The target was an HTH gntR-type domain-containing protein from Pseudonocardiaceae.

Target sequence: MAPRGTYRTIADELRRLIERGELSPGEMVPSELALSEQHQVARGTVRSALALLVDEGLIEVVAGQGRRVVGAASPVPTTAYERIAGDLLRRIEAGEFGPDDVLPSEATLMADHAVSRNTVRRAYQRLVDIGAVVVRQGAGAYTSPR

Starting minibinder: MSYREYLREFRRFFRRDIAPYFPSPRRRRRAYRVYRRSFREYLLYAPGLSLDSIFARFRARVRAAQ

In silico complex, binder last:
Amino acid sequence: MAPRGTYRTIADELRRLIERGELSPGEMVPSELALSEQHQVARGTVRSALALLVDEGLIEVVAGQGRRVVGAASPVPTTAYERIAGDLLRRIEAGEFGPDDVLPSEATLMADHAVSRNTVRRAYQRLVDIGAVVVRQGAGAYTSPR
Amino acid sequence: MSYREYLREFRRFFRRDIAPYFPSPRRRRRAYRVYRRSFREYLLYAPGLSLDSIFARFRARVRAAQ
């Protein structure tokens, strides 16, 4: 009986995506759960497929985030404030905040990320520097005007 | 330069220099998301690089993937 969705089949499909550039260097591979659902196999089978690609040097484990395609990649965050700035920008791009919505307060971000106020201020400053956020004195931070 | 202006420059660059490597609309749309994510990462985590430097890296990346 030939098992459907063997780990080799899954590994081959992912390898092809990497070779064709559909998964690019530095890109995160879909999660174990997503691949398990997509291929209708147990998570252990997915884990074996991903382990094969790690062993081949095509993907690498990123602690706390999953696996990513090996190669010349975009810069990664090296500090907590860079990670916070990245999270906020992704949420802004996803449309989580309208033009009149105040962005999360410093206190909220301090609690959510377990960081100091200075760390949160640096994250917001980075977003201001690239023109994604404006601060309205006495009213908080908002997405930049259209 | 505002974030919107950065994205406008990126979209112009992608259409001109990267999109031709992806003739399938589905592959092109995925490539757009991948390169746009990388662009965001360069803006956030490598603030000393010019747009020309970032785009040169993207051209090299897409050519190496051929």

All structures and outcomes here were predictions of the interface and its quality, with no experiments behind them.

Candidate 1 carried R36V and L44P in the binder's second helix. R36 had formed a salt bridge with target E93, while L44 lay against target A85 and L89 and hydrogen-bonded through its backbone to R126. The pair underperformed the start badly in silico. No reliable pose emerged, possibly because proline disrupted the helix, though valine also removed a charge.

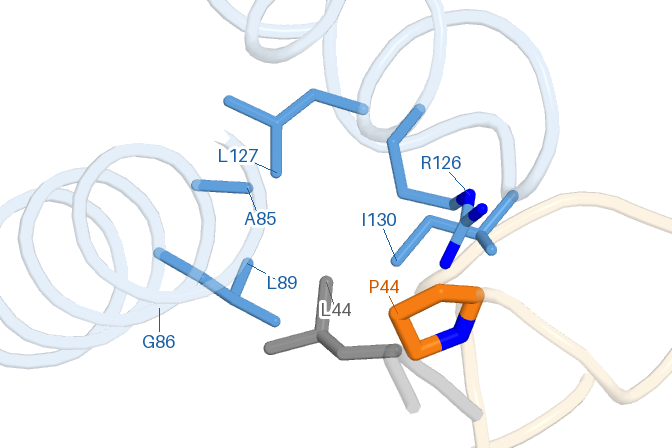
L44P overlaid on the earlier pose, with the old side chain gray, the new one orange and target residues, including A85, L89 and R126, blue. The close-ups each come from a single predicted structure, whose polar contacts are dashed; the text goes by what most predictions agree on, which may be fewer bonds.

Candidate 2 combined Y3K, E41R and L43F. Binder Y3 had nestled among target L89, E93, I130 and A132, hydrogen-bonding to E93; E41 bonded to target S74, and L43 grazed target I130. In silico, it heavily underperformed the running best, still the start. It could not be placed with confidence, and losing the well-packed tyrosine ring was one plausible cause.

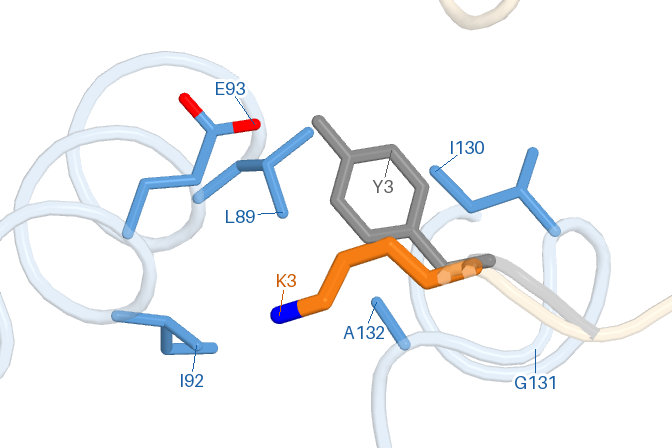
Y3K on the earlier pose, among target L89, E93, I130 and A132.

Candidate 3 made R4K, Y45R and R61K. Binder Y45 had covered target P75, V76, P77 and E82, while R4 and R61 hydrogen-bonded to the target backbone at R146 and P25. It underperformed in silico. R45 gained a salt bridge to target E82 but left both prolines, neither lysine kept its predecessor's hydrogen bond, and the shifted binder lost its bonds to target S74. The new charge pair apparently did not compensate.

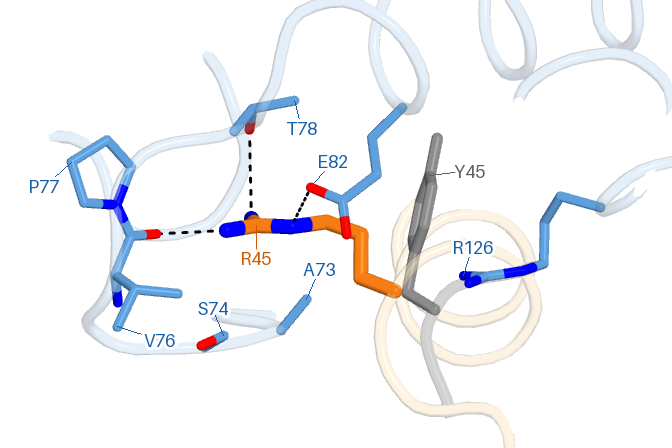
Y45R with target V76, P77, T78 and E82.

Candidate 4 paired S2T, at a residue skimming target I130 and G131, with Y3Q, at the tyrosine beside target L89. This underperformed by a wide margin in silico and gave no dependable pose. Glutamine can hydrogen-bond, but probably could not reproduce the ring's packing.

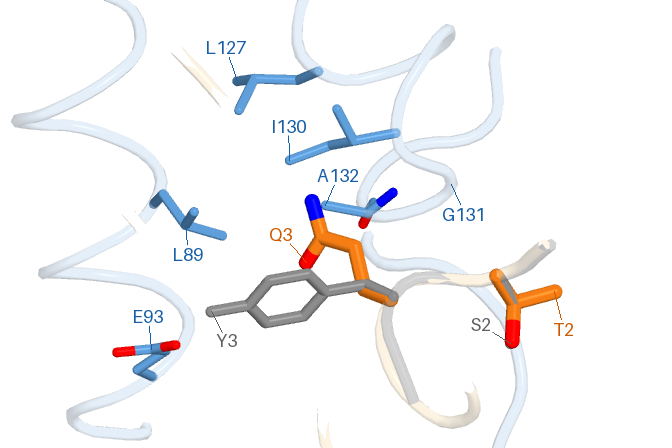
Y3Q and S2T on the earlier pose, near target L89, E93 and I130.

Candidate 5 brought M1L, L7V and L43H. Binder M1 and L43 had only brushed the target around I130, and L7 at target E93. The set greatly underperformed in silico, leaving the pose uncertain. Such faint contacts did not explain the result; the binder's own folding may have suffered.

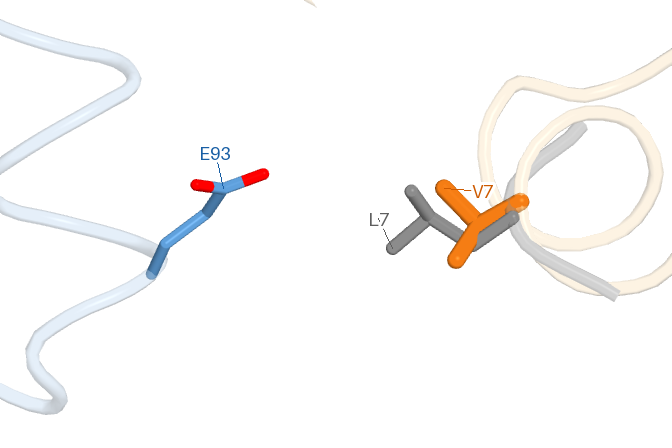
L7V on the earlier pose, beside target E93.

Candidate 6 placed R61S and A65R in the third helix. R61 had bonded to the backbone of target P25, while A65 scarcely reached target E19. It far outperformed the start in silico and became the running best. S61 sat against target A72 and bonded through its backbone to target R68, and R65 formed a salt bridge with target E60. Elsewhere, binder F22, R27 and Y35 gained target V70, D55 and G71 respectively, although some contacts at target S74 and P75 went. The smaller residue at 61 may have let the binder settle closer.

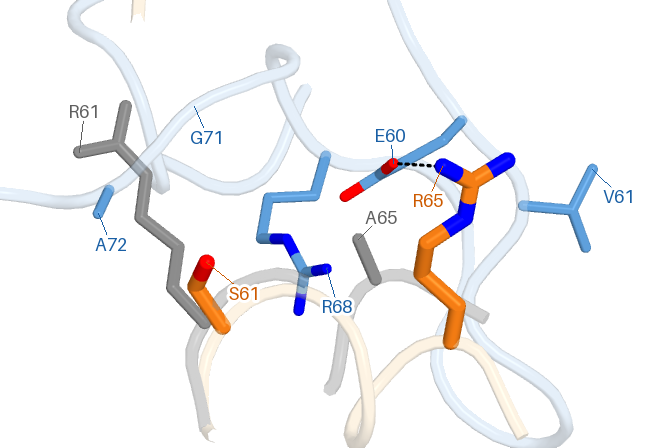
R61S and A65R near target E60, R68 and A72, with the old binder overlaid on the new pose.

Candidate 7 added R27T, L44D and S61Y to that design. The old residues had engaged the target at D55 and G57, at A85 and L89, and at R68 and A72, respectively. It underperformed severely in silico. No trustworthy pose was found; a carboxylate on a nonpolar patch or a bulky ring at 61 could each have been responsible.

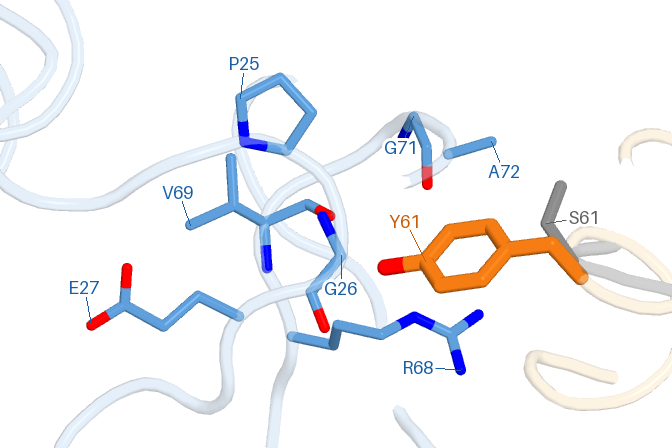
S61Y on the earlier pose, near target P25, R68, G71 and A72.

Candidate 8 consisted of R27A and S38D. Binder R27 had paired with target D55, and S38 had bonded to the backbone of target A72. In silico it substantially underperformed the running best. A27 made no lasting contact, while D38 kept the backbone bond and touched target S74. The lost salt bridge or the cost of partly burying aspartate might have accounted for this.

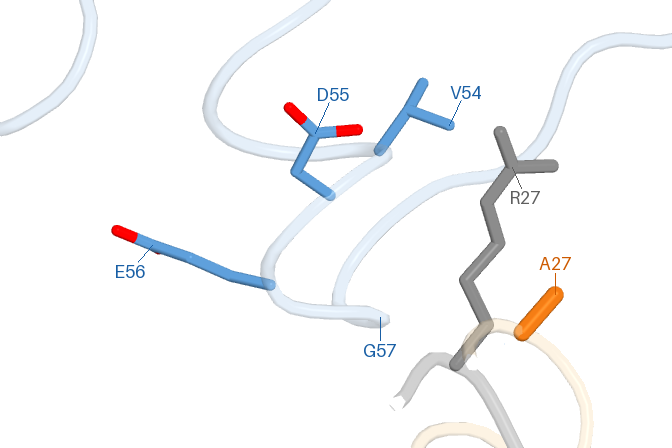
R27A beside target V54, D55, E56 and G57.

Candidate 9 introduced R30L, E41L and L44E. R30 had rested on target G57 and L58, E41 had bonded to target S74, and L44 had covered target A85 and L89. These replacements underperformed sharply in silico. The binder adopted another pose, with L41 against target R126 and neither L30 nor E44 steadily engaged. Again, an acid seemed ill suited to the leucine's nonpolar site.

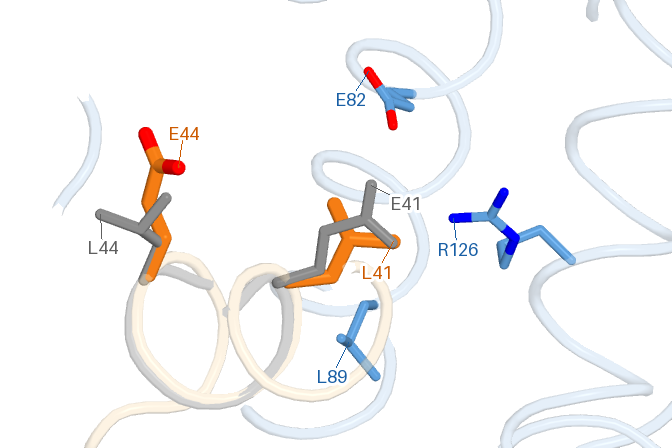
L44E and E41L with target E82, L89 and R126, the old binder overlaid on the new pose.

Candidate 10 exchanged two aromatic residues through F22V and Y45D. F22 had touched target V70, and Y45 the target's P75 to P77 stretch and E82. It greatly underperformed in silico, with no convincing pose. Both side chains shrank, and aspartate may also have been repelled by target E82.

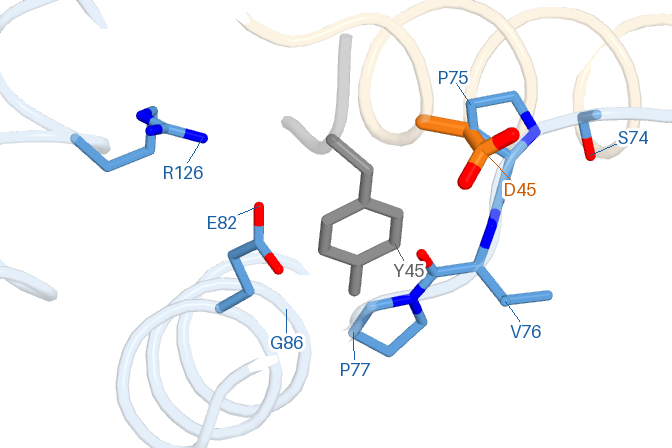
Y45D on the earlier pose, against target P75, V76, P77 and E82.

Candidate 11 contained Y3W, E41A and L44I, changing two residues that flanked target L89 and the glutamate bonded to target S74. The outcome in silico was a large underperformance. W3 kept much of the packing but lost target I130 and the hydrogen bond to target E93. A41 could not bond to target S74, while I44 still covered the nonpolar patch. Hydrophobic contact alone appeared insufficient here.

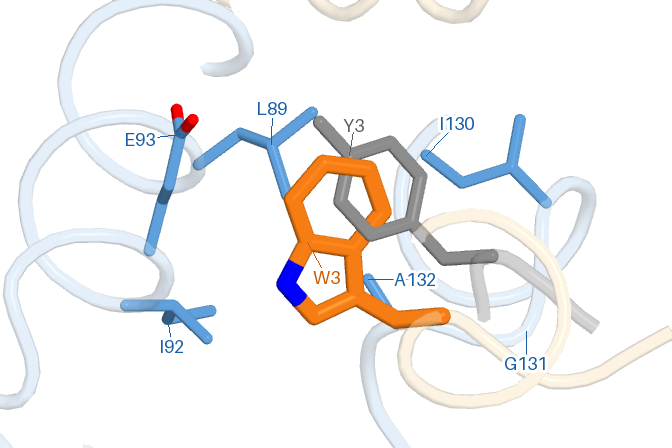
Y3W among target L89, E93, I130 and A132.

Candidate 12 altered two binder loops with F22M and P47A, where the old residues had leaned on target V70 and R126 respectively. It underperformed the running best by a long way in silico. M22 merely grazed target E56, A47 hardly reached target R126, and binder R27 lost its backbone bond to target D55. Both rings may have supplied a shape that more flexible residues lacked.

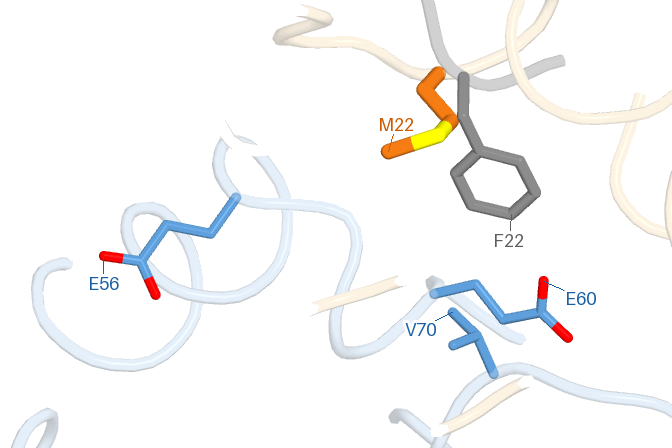
F22M with target E56, E60 and V70.

Candidate 13 carried F22Y, S38A and R65A. F22 had lain on target V70, S38 had bonded to target A72, and R65 had paired with target E60. It outperformed the running best in silico, and all three replacements were carried forward. Y22 kept V70 and added a hydrogen bond to target E60, which A65 still touched, while A38 made little contact. Binder S61 gained a bond to the backbone of target G71, and R27 moved its backbone bond from target D55 to V54. The tyrosine hydroxyl plausibly made up for the lost salt bridge.

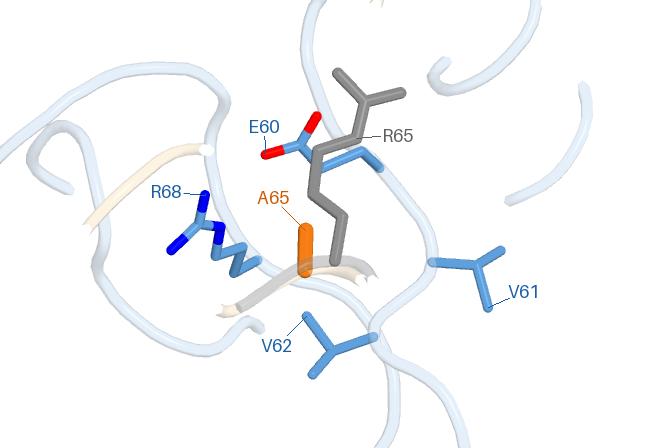
R65A near target E60, V61, V62 and R68.

Candidate 14 applied M1A, Y3Q and R4Y. M1 had been marginal to the interface, Y3 had sat between target L89 and I130, and R4 had bonded to target R146. In silico, the trio heavily underperformed. No pose was credible, as in the earlier candidate with glutamine at 3, again suggesting a need for the tyrosine.

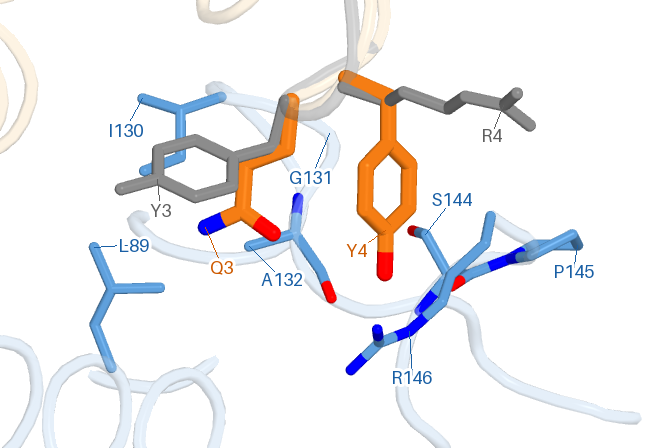
Y3Q and R4Y on the earlier pose, near target L89, I130 and R146.

Candidate 15 combined Y22F, R27A and R40I. Y22 had bonded to target E60, and the arginines had formed salt bridges with target D55 and E93 respectively. It roughly matched the running best in silico and was not adopted. F22 retained target V70, while A27 and I40 made only glancing contacts. Those polar links seemed dispensable, perhaps because binder R26 and R36 served the same acids. This also cast suspicion on S38D in candidate 8, although the backgrounds differed.

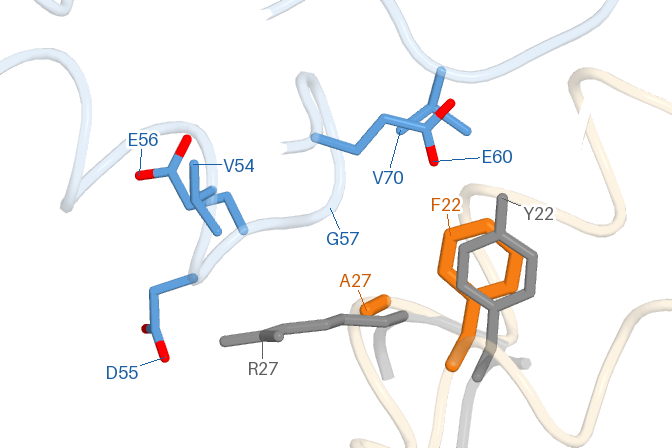
R27A and Y22F with target V54, D55, E60 and V70.

Candidate 16 made A31K and S61L. A31 had just reached target V70, and S61 had fitted against target R68, G71 and A72. The pair underperformed drastically in silico. K31 bonded to the backbone of target G57, but L61 kept only target A72, and binder Y22 lost both its partners. The larger side chains may have wedged this region apart.

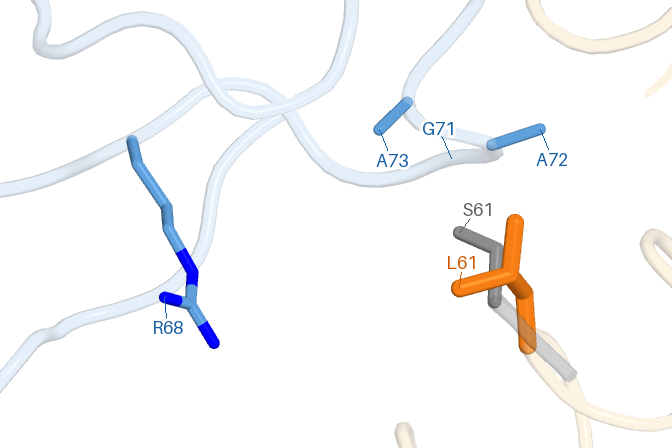
S61L beside target R68, G71, A72 and A73.

Candidate 17 joined M1I, at the fringe of the interface, to P47R, at the proline resting on target R126. It fell far behind the running best in silico. I1 had no stable contact and R47 paired with target E82, while binder Y6, R26 and F58 lost contacts as others formed. The new salt bridge seemed to come with a less favorable fit overall.

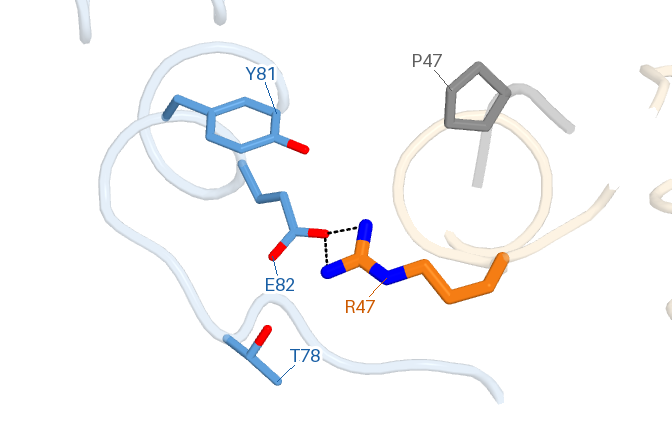
P47R near target T78, Y81 and E82, with the old binder overlaid on the new pose.

Candidate 18 introduced Y6A and F58R, whose original rings had lain against target I130 and A72 respectively. It too underperformed greatly in silico. Neither new residue held a target contact, and binder R27 lost its bond to target V54. The rings probably supported the interface and perhaps the binder's core.

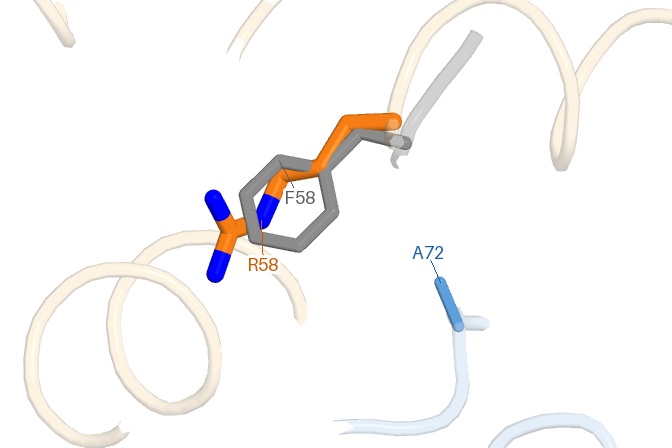
F58R beside target A72.

The best design overall was candidate 13, which differed from the start by F22Y, S38A and R61S, position 65 having returned to alanine. It far outperformed the start in silico and had a confidently predicted interface.

Final sequence: MSYREYLREFRRFFRRDIAPYYPSPRRRRRAYRVYRRAFREYLLYAPGLSLDSIFARFRASVRAAQ

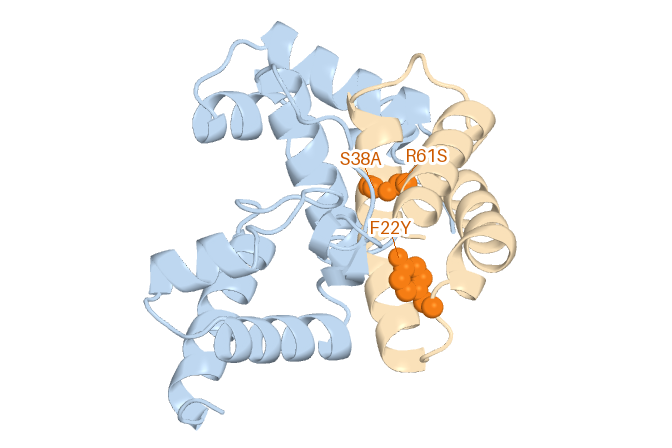
The final complex, with the target pale blue, the binder pale orange and the side chains of F22Y, S38A and R61S as orange spheres.

Since replacements always came in groups, preferences at single positions remained inferences. The predictions favored tyrosine at binder position 3, packing between target L89 and I130 while bonding to E93, along with leucine at 44 on target A85 and L89 and tyrosine at 45 along target P75 to P77. They also favored an aromatic ring at 22 over target V70 and a small residue, serine, at 61 beside target G71 and A72. Binder Y6, E41, P47 and F58 appeared worth keeping, whereas the salt bridges from 27, 40 and 65 looked optional. The predictions disfavored proline or acids at 44, charges at 45, bulk at 61 and probably aspartate at 38, and more generally any trade of close ring packing for a new salt bridge.